Substitutions in a minibinder against a Streptosporangiaceae tail terminator

The target is the tail terminator from Streptosporangiaceae, possibly a single domain of it: MVDVEALVATWIEANVDNIRGMSETPANLDALVPVAKVRRVGGPYDGFKADRATVDIDVFDSTRDGAIAAALHVQWALHHRFDRSKVGDAVVCRVETLTSPRPLPYDNTGLRRFGATYRITVHSA

The starting binder is: NEFLDNFAEDIKGKSIKEIVKIFRKYMKRLEKFLEDAYKRFEEAEKNGKKSKKENDEAMKRYEEKYQKMWDQLFKAAEKQFSKAMEKEEQ

Co-folded model of the target and the binder:
């Protein structure tokens, strides 16, 4: 079974310029922005080869413009580079935007947070 | 929708940096739209012109409209962002 959360976070880190991909926010997040945090929040596994993961992707930056730019870049990359790609032993069959990035509150007021939700269908090669 | 058409025209042919700035301006306009609605409904309830139930239902409709316009705004920005990214790769 493919760890879609780690797959997406690692892929963003490797393939989206100037944006760190991760699954958990560290204590020094403000030193690491722009950051894309990836968390699986659901989605059925069909019991065969396909996983239809629902993932939240939150982007963080120190400015609102930076967070907007990061959100646009991540969404573009997911649809135009990640979708229909092969990553290691995983085939990314489909990327769907379920909820577009929107501003969300965050406890650290020096950071701007935009959250989105995607459906990512992955097939084991 | 004239709001979304104006946004699409404003970002046409712009650099990624300019698209982000224009998007921020339209985000502020949407946020103000909802904020102004809250103020009007709060005043109507305070003056007895509308019940709390009537205001809650109206606010829900305004919130739904705000979210729908937000999604459409972001999709328009992403589309133009995509064109800008293609130019940089050529």
């Amino acid at each position: 079974m493919v760890d879609v959360e780690a797959l997406v976070a690692t892929w963003i880190e490797a393939n989206v310029d100037n944006i760190r991909g991760m699954s958990e926010t560290p204590a020094n997040l403000d030193a690491l922005v722009p950051v894309a945090k990836v968390r699986r929040v659901g989605g059925p596994y069909d019991g065969f080869k396909a996983d239809r993961a629902t993932v939240d992707i939150d982007v963080f930056d120190s400015t609102r413009d930076g967070a907007i730019a990061a959100a646009l870049h991540v969404q573009w990359a997911l649809h135009h580079r990640f979708d229909r790609s092969k990553v290691g032993d995983a085939v990314v069959c489909r990327v769907e935007t379920l909820t577009s990035p929107r501003p969300l509150p965050y406890d650290n007021t020096g950071l701007r947070r935009f959250g989105a939700t995607y459906r990512i269908t992955v097939h084991s090669a | 929708n004239e709001f979304l058409d104006n946004f699409a025209e404003d970002i046409k042919g712009k650099s990624i940096k300019e698209i982000v700035k224009i998007f921020r301006k339209y985000m502020k306009r949407l946020e103000k739209f909802l904020e102004d609605a809250y103020k009007r409904f709060e005043e109507a309830e305070k003056n007895g012109k509308k019940s709390k139930k009537e205001n809650d239902e109206a606010m829900k409709r305004y919130e739904e409209k705000y979210q729908k316009m937000w999604d459409q705004l972001f999709k328009a920005a992403e589309k133009q962002f995509s064109k800008a990214m293609e130019k940089e790769e050529q």

All structures and effects on binding here are computed predictions, not measurements.

1. Is the variant with F74->L and S82->G predicted to bind better or worse than the parent sequence, the best design so far? Result: Worse. In the binder's third helix, F74 lies against target A71, L72, Q75, S100 and P101, while S82 hydrogen-bonds to target W76 and H80. The variant cannot be placed reliably on the target. Leucine may underfill the ring's space, and glycine gives up the hydroxyl and favors helix less, so either could be responsible.

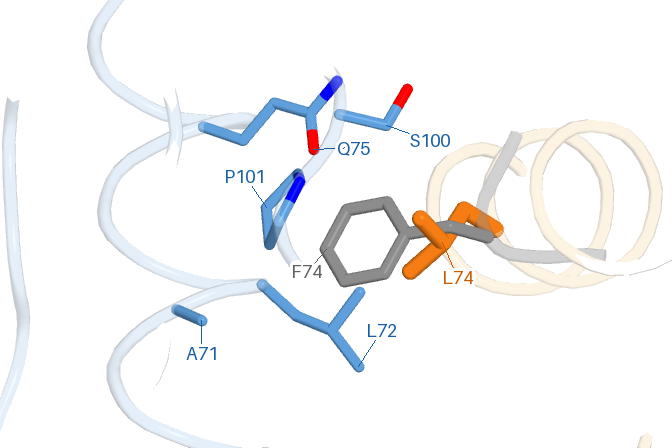
F74->L beside target A71, L72, Q75, S100 and P101, with the old side chain gray, the new one orange and target residues blue. Here and below, any dashes link polar atoms that lie close in one sampled model; only those that persist from model to model count as bonds in the text.

2. Is predicted binding lower or higher after D71->K and A77->Y? Result: Much lower. Both third-helix residues make only glancing contact in the parent, D71 with target S100 and A77 with target L72. One substitution reverses a charge and the other adds a large ring. No dependable binding position emerges, and this variant cannot separate their effects.

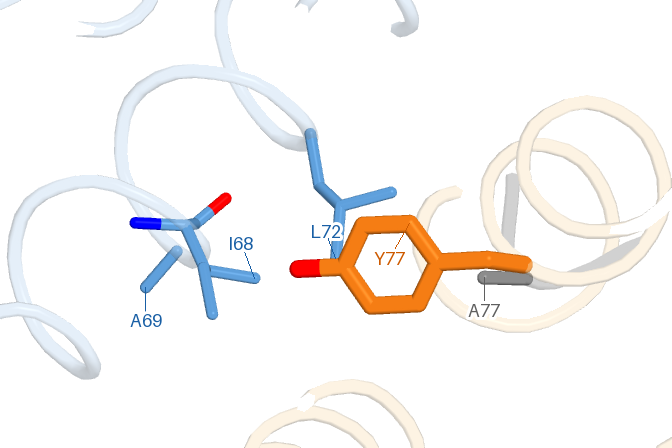
A77->Y, overlaid on the parent's pose, near target I68, A69 and L72.

3. How is the variant with D71->L and F81->L expected to fare against the target? Result: It fares far worse, and its placement is uncertain. Binder F81, further along the third helix, rests on target L72, H73 and W76. Leucine keeps the hydrophobic character but lacks the flat aromatic face that may suit these neighbors. The loss of binder D71's polar group beside target S100 could also contribute.

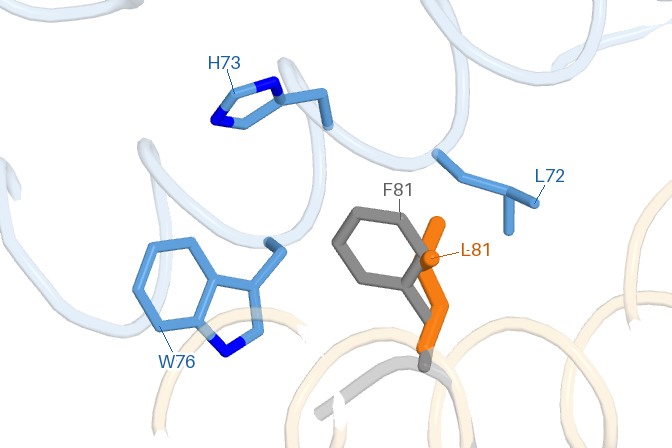
F81->L, overlaid on the parent's pose, near target L72, H73 and W76.

4. In which direction does predicted binding move with M27->L, S82->V and M85->P? Result: Sharply downward. M27, in the binder's second helix, touches target R64, I68 and F114, while binder S82 and M85 both meet target W76. Valine cannot make serine's side-chain hydrogen bonds, and proline tends to break a helix. These are plausible costs, but with no trustworthy model of the complex, no single substitution can be blamed.

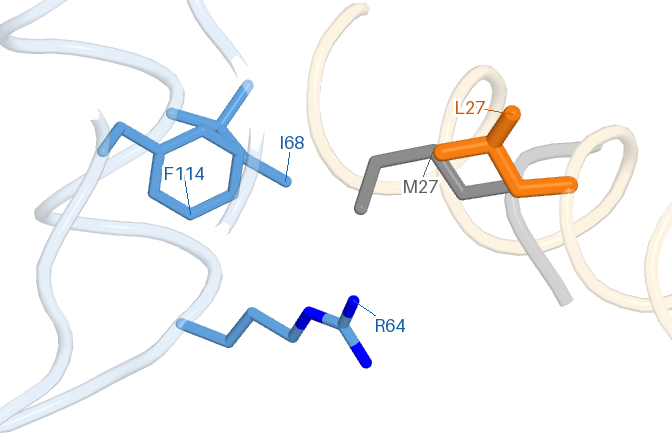
M27->L, overlaid on the parent's pose, near target R64, I68 and F114.

5. Where does A77->Y alone land relative to the parent sequence? Result: Far below it in predicted binding, with no settled position on the target. Alanine only grazes target L72, and there is probably too little room there for tyrosine's long, rigid side chain. This substitution would be enough to explain variant 2, which leaves the effect of D71->K unknown.

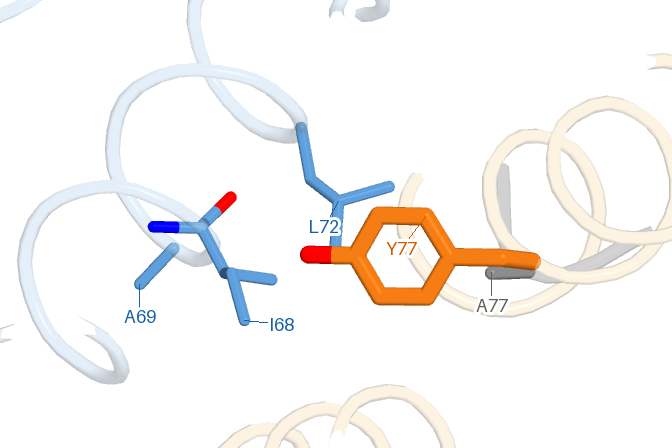
A77->Y, overlaid on the parent's pose, beside target I68, A69 and L72.

6. Will V20->R let the binder engage the target more strongly? Result: No, the prediction is for much weaker engagement. V20, in the second helix, nestles against target D65, I68 and A69. Arginine might seem a good partner for the aspartate, but the variant finds no reliable fit. A long, charged side chain probably suits this close, largely nonpolar patch poorly.

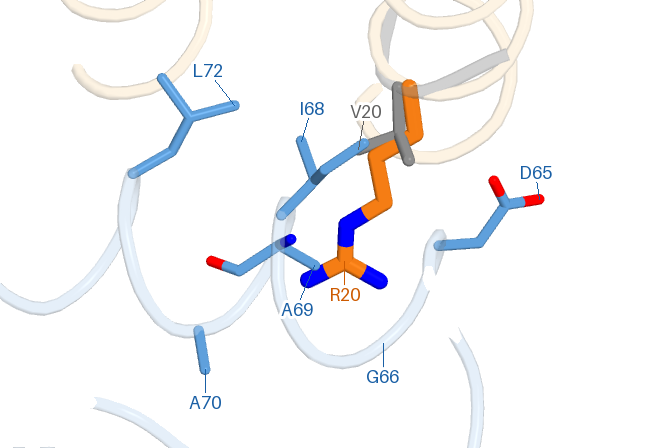
V20->R, overlaid on the parent's pose, near target D65, I68, A69 and L72.

7. Is the variant with F23->L and F74->T predicted to bind better or worse? Result: Far worse. The binder loses the second-helix ring that leans on target I68, along with the third-helix ring that spans the target's helix at A71, L72 and Q75 and its loop at S100 and P101. The new contacts are uncertain. As in variant 1, shrinking position 74 may leave a gap, though neither variant tests that alone.

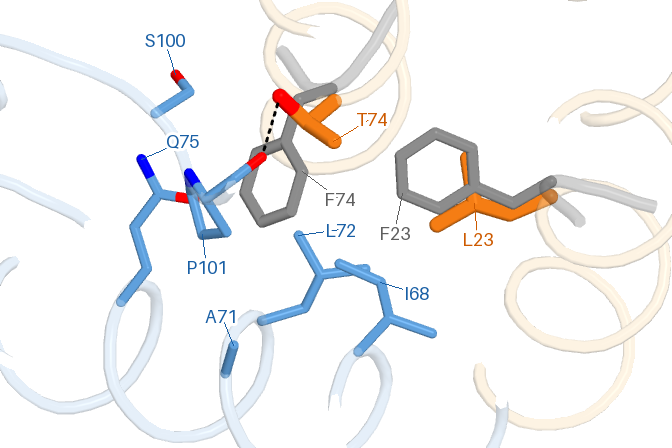
F74->T and F23->L with target I68, A71, L72, Q75, S100 and P101.

8. Is predicted binding lower or higher after F81->S? Result: Lower, and the binder no longer docks convincingly. Small, polar serine cannot cover target L72, H73 and W76 as phenylalanine does. Because this is the only substitution, it gives direct support to a role for F81, probably in burying that surface.

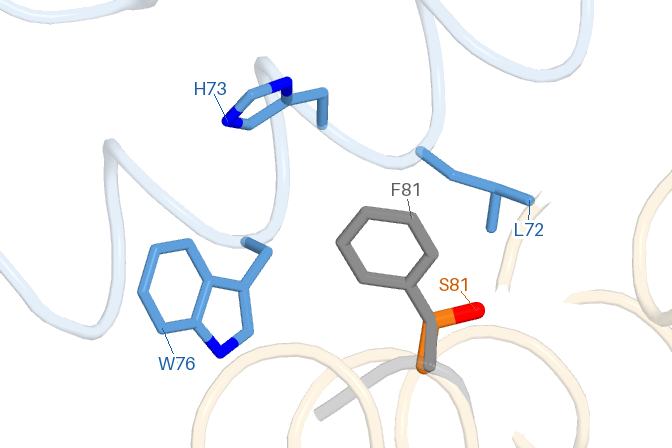
F81->S, overlaid on the parent's pose, near target L72, H73 and W76.

9. How is the variant with W70->V, F74->W and M85->P expected to fare? Result: It fares worse. Binder W70, in the third helix, lies over target P101, R102, P103 and F114 and hydrogen-bonds to the P101 backbone. The variant shrinks this residue, enlarges position 74 a turn away, and puts proline where methionine meets target W76. Its placement is unresolved. Helix disruption by proline, shared with variant 4, is one possible cause.

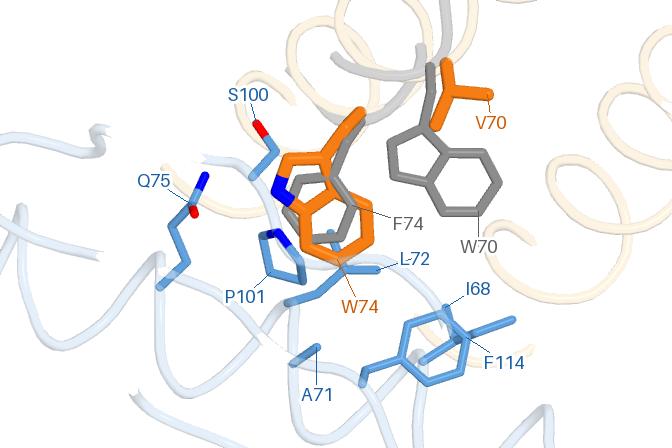
F74->W and W70->V, overlaid on the parent's pose, near target I68, L72, P101 and F114.

10. In which direction does predicted binding move with Q67->F and W70->V? Result: Sharply upward, and this variant becomes the parent sequence. In the third helix, Q67 only brushes target R102, whereas F67 settles against it, plausibly because an aromatic face pairs well with arginine. V70 keeps contact with R102 but gives up tryptophan's other contacts, including the hydrogen bond. Binder M27 shifts from target R64 and I68 to P103, and binder R24 now lies along target R64 and D65. The gain belongs to the pair, since neither substitution is tested alone.

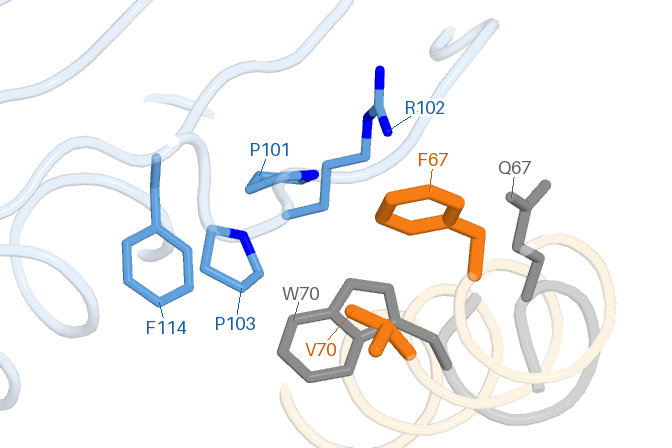
W70->V and Q67->F with target P101, R102, P103 and F114.

11. Where does the variant with F74->W, S82->V and M85->H land relative to the new parent? Result: Far below it in predicted binding. Position 74 gains a larger ring, while binder S82 loses the hydroxyl that bonds to target W76, and binder M85, also against W76, becomes shorter and more polar. Disturbing the contacts around W76 may be costly, but the complex is too uncertain to show which change matters.

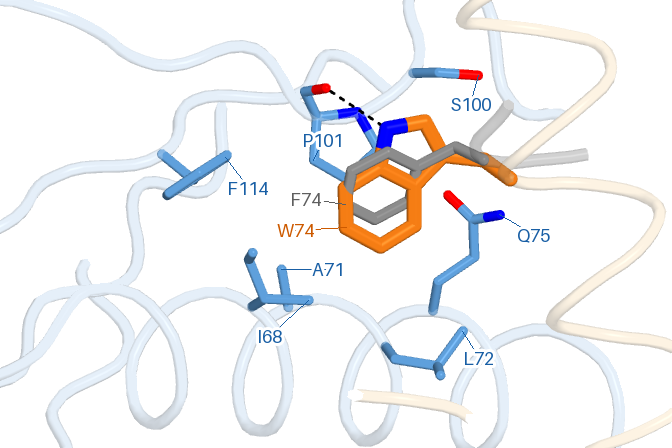
F74->W near target I68, A71, L72, Q75, S100, P101 and F114.

12. Will R24->K, F81->H and E89->D let the binder engage the target more strongly? Result: No, much less strongly by prediction, with no clear docking position. Binder R24 forms a salt bridge with target D65, and binder E89 forms one with target R81. Lysine and aspartate preserve the charges but change reach and geometry. Histidine also puts a smaller, more polar ring against target L72, H73 and W76. Even conservative-looking substitutions can be costly together.

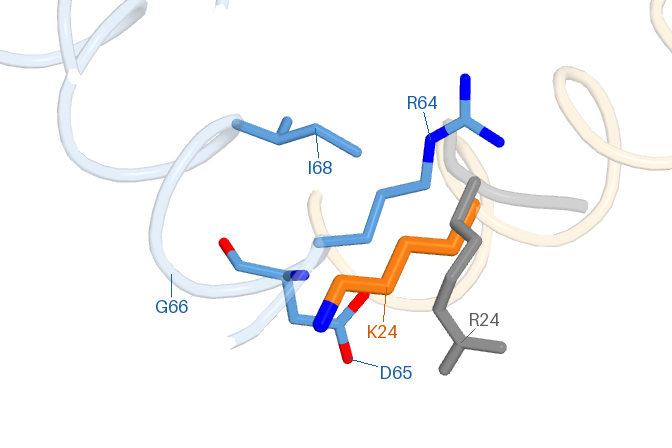
R24->K, overlaid on the parent's pose, near target R64, D65 and I68.

13. Is F74->W alone predicted to bind better or worse than the parent? Result: Better, and it is carried forward. Tryptophan retains phenylalanine's contacts with target A71, L72, S100 and P101, extends to I68 and F114, and hydrogen-bonds to the P101 backbone. Binder V70 and D71 lose their contacts with the target loop, while binder R24, A77 and E78 gain contacts with the target helix. The larger ring appears to take over part of the former role of binder W70. This result points to the changes at 82 and 85 as the trouble in variant 11.

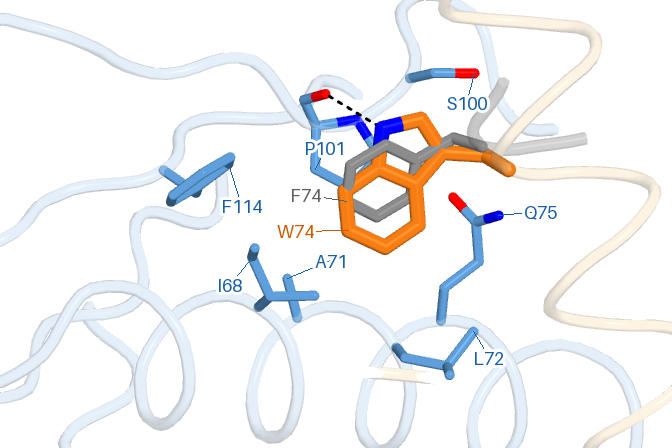
F74->W with target I68, A71, L72, Q75, S100, P101 and F114.

14. Is predicted binding lower or higher after M27->L, Y66->F and E89->L? Result: Much higher, and all three enter the parent sequence. Binder L27 keeps methionine's contact with target P103 and adds F114, which binder F23 now reaches too. L89 trades the salt bridge with target R81 for nonpolar contact with target W76. Binder Y66 skims target P103, but F66 has no lasting contact. The hydrogen bond from binder W74 moves from target P101 to Q75. Better hydrophobic packing may explain the gain, though the individual contributions are unknown.

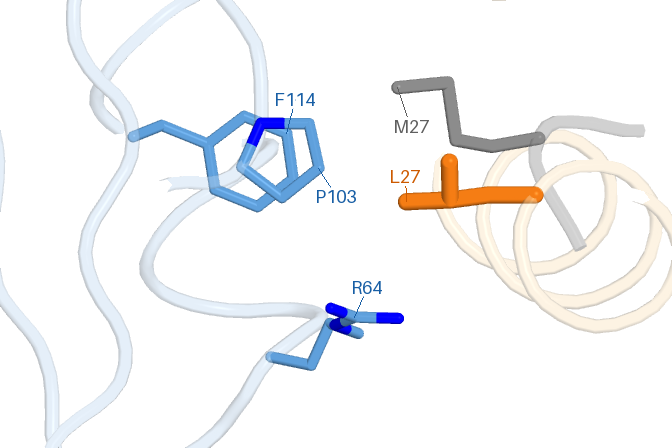
M27->L beside target R64, P103 and F114.

15. How is the variant with L27->F, E31->D and S82->F expected to fare? Result: It fares far worse and has no credible placement. Phenylalanine may crowd target P103 and F114 at binder position 27, or target W76 and H80, which S82 now touches only lightly. In the second helix, shortening E31 could strain its salt bridge with target R64. Any of these might account for the drop.

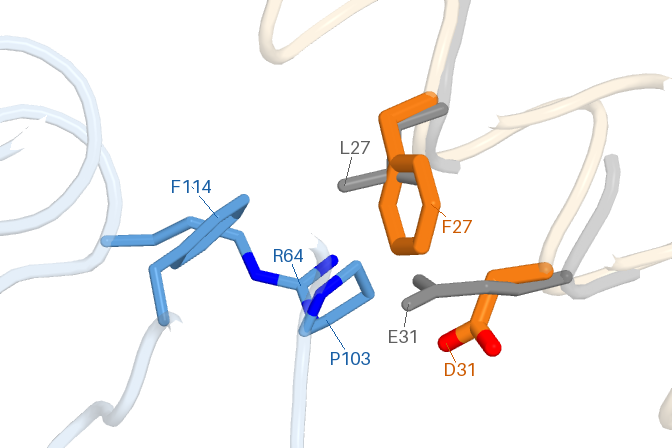
L27->F and E31->D, overlaid on the parent's pose, near target R64, P103 and F114.

16. In which direction does predicted binding move with V20->I, A77->V and E78->F? Result: It stays about level, so the parent is retained. Binder I20 keeps valine's contacts and adds target L72, which V77 also reaches. Binder E78 is at the fringe of target L72 and Q75, whereas F78 lies against both and W76. Binder L27 loses target F114. Modest nonpolar growth at 20 and 77 seems tolerated in this combination, unlike the earlier arginine and tyrosine.

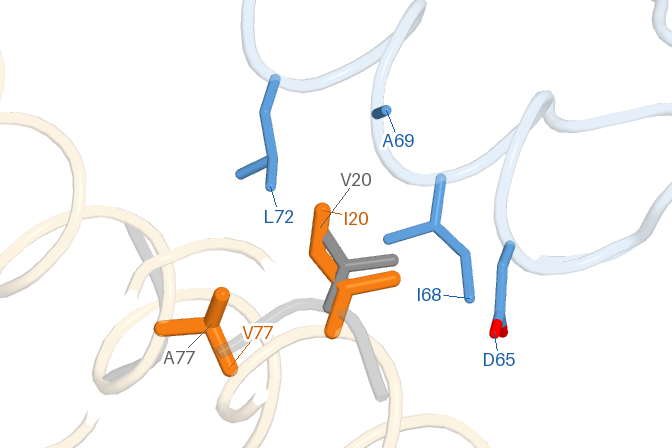
V20->I and A77->V with target D65, I68, A69 and L72.

17. Where does E78->F alone land relative to the parent? Result: On par in predicted binding, and it is not kept. The ring again lies against target L72, Q75 and W76, where glutamate makes little contact. The contacts do not explain why this added packing brings no gain.

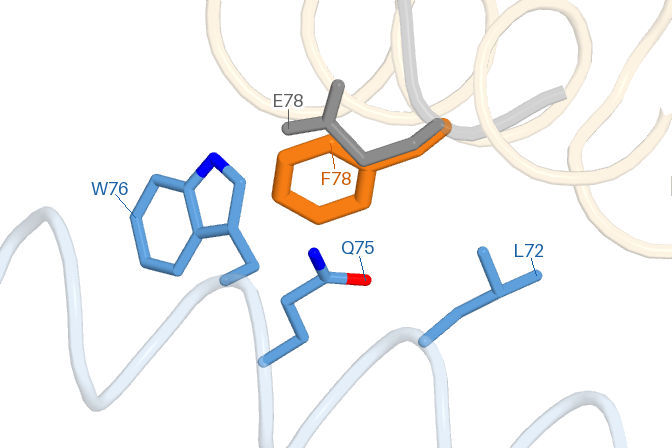
E78->F beside target L72, Q75 and W76.

The best design overall is variant 14, which carries M27->L, Y66->F, Q67->F, W70->V, F74->W and E89->L. It has a confidently modelled interface and is predicted to bind far better than the starting binder.

Its sequence is: NEFLDNFAEDIKGKSIKEIVKIFRKYLKRLEKFLEDAYKRFEEAEKNGKKSKKENDEAMKRYEEKFFKMVDQLWKAAEKQFSKAMEKELQ

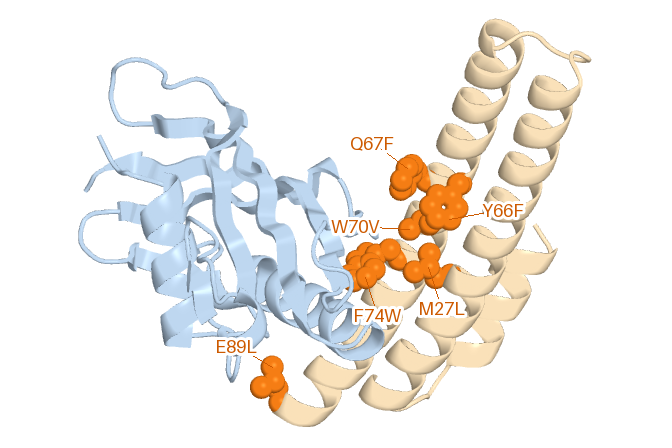
The whole final complex, with the target pale blue, the binder pale orange and side chains that differ from the start as orange spheres.

For this target, the predictions favor a largely hydrophobic face covering the helix from R64 to W76, the S100 to P103 loop and the strand residue F114. At its center, they favor tryptophan at binder position 74, spanning all three elements and hydrogen-bonding to target Q75. Phenylalanine at 67 paired with valine at 70 suits target R102. Binder F81, M85 and L89 cover target W76, with the ring at 81 also reaching L72 and H73. On the binder's second helix, the favored pattern is valine or isoleucine at 20, phenylalanine at 23 and leucine at 27, against target I68, A69, P103 and F114. Polar contacts complete the final model: binder R24 with target D65, E31 with R64, and D71 with S100.

The clearest substitutions to avoid are arginine at binder position 20, tyrosine at 77 and serine at 81, each predicted to weaken binding on its own. Smaller residues at 74, proline at 85 and replacements for S82 appear only in combinations that fare worse, so they call for caution on less direct evidence. A ring at 78 adds contact without a predicted benefit.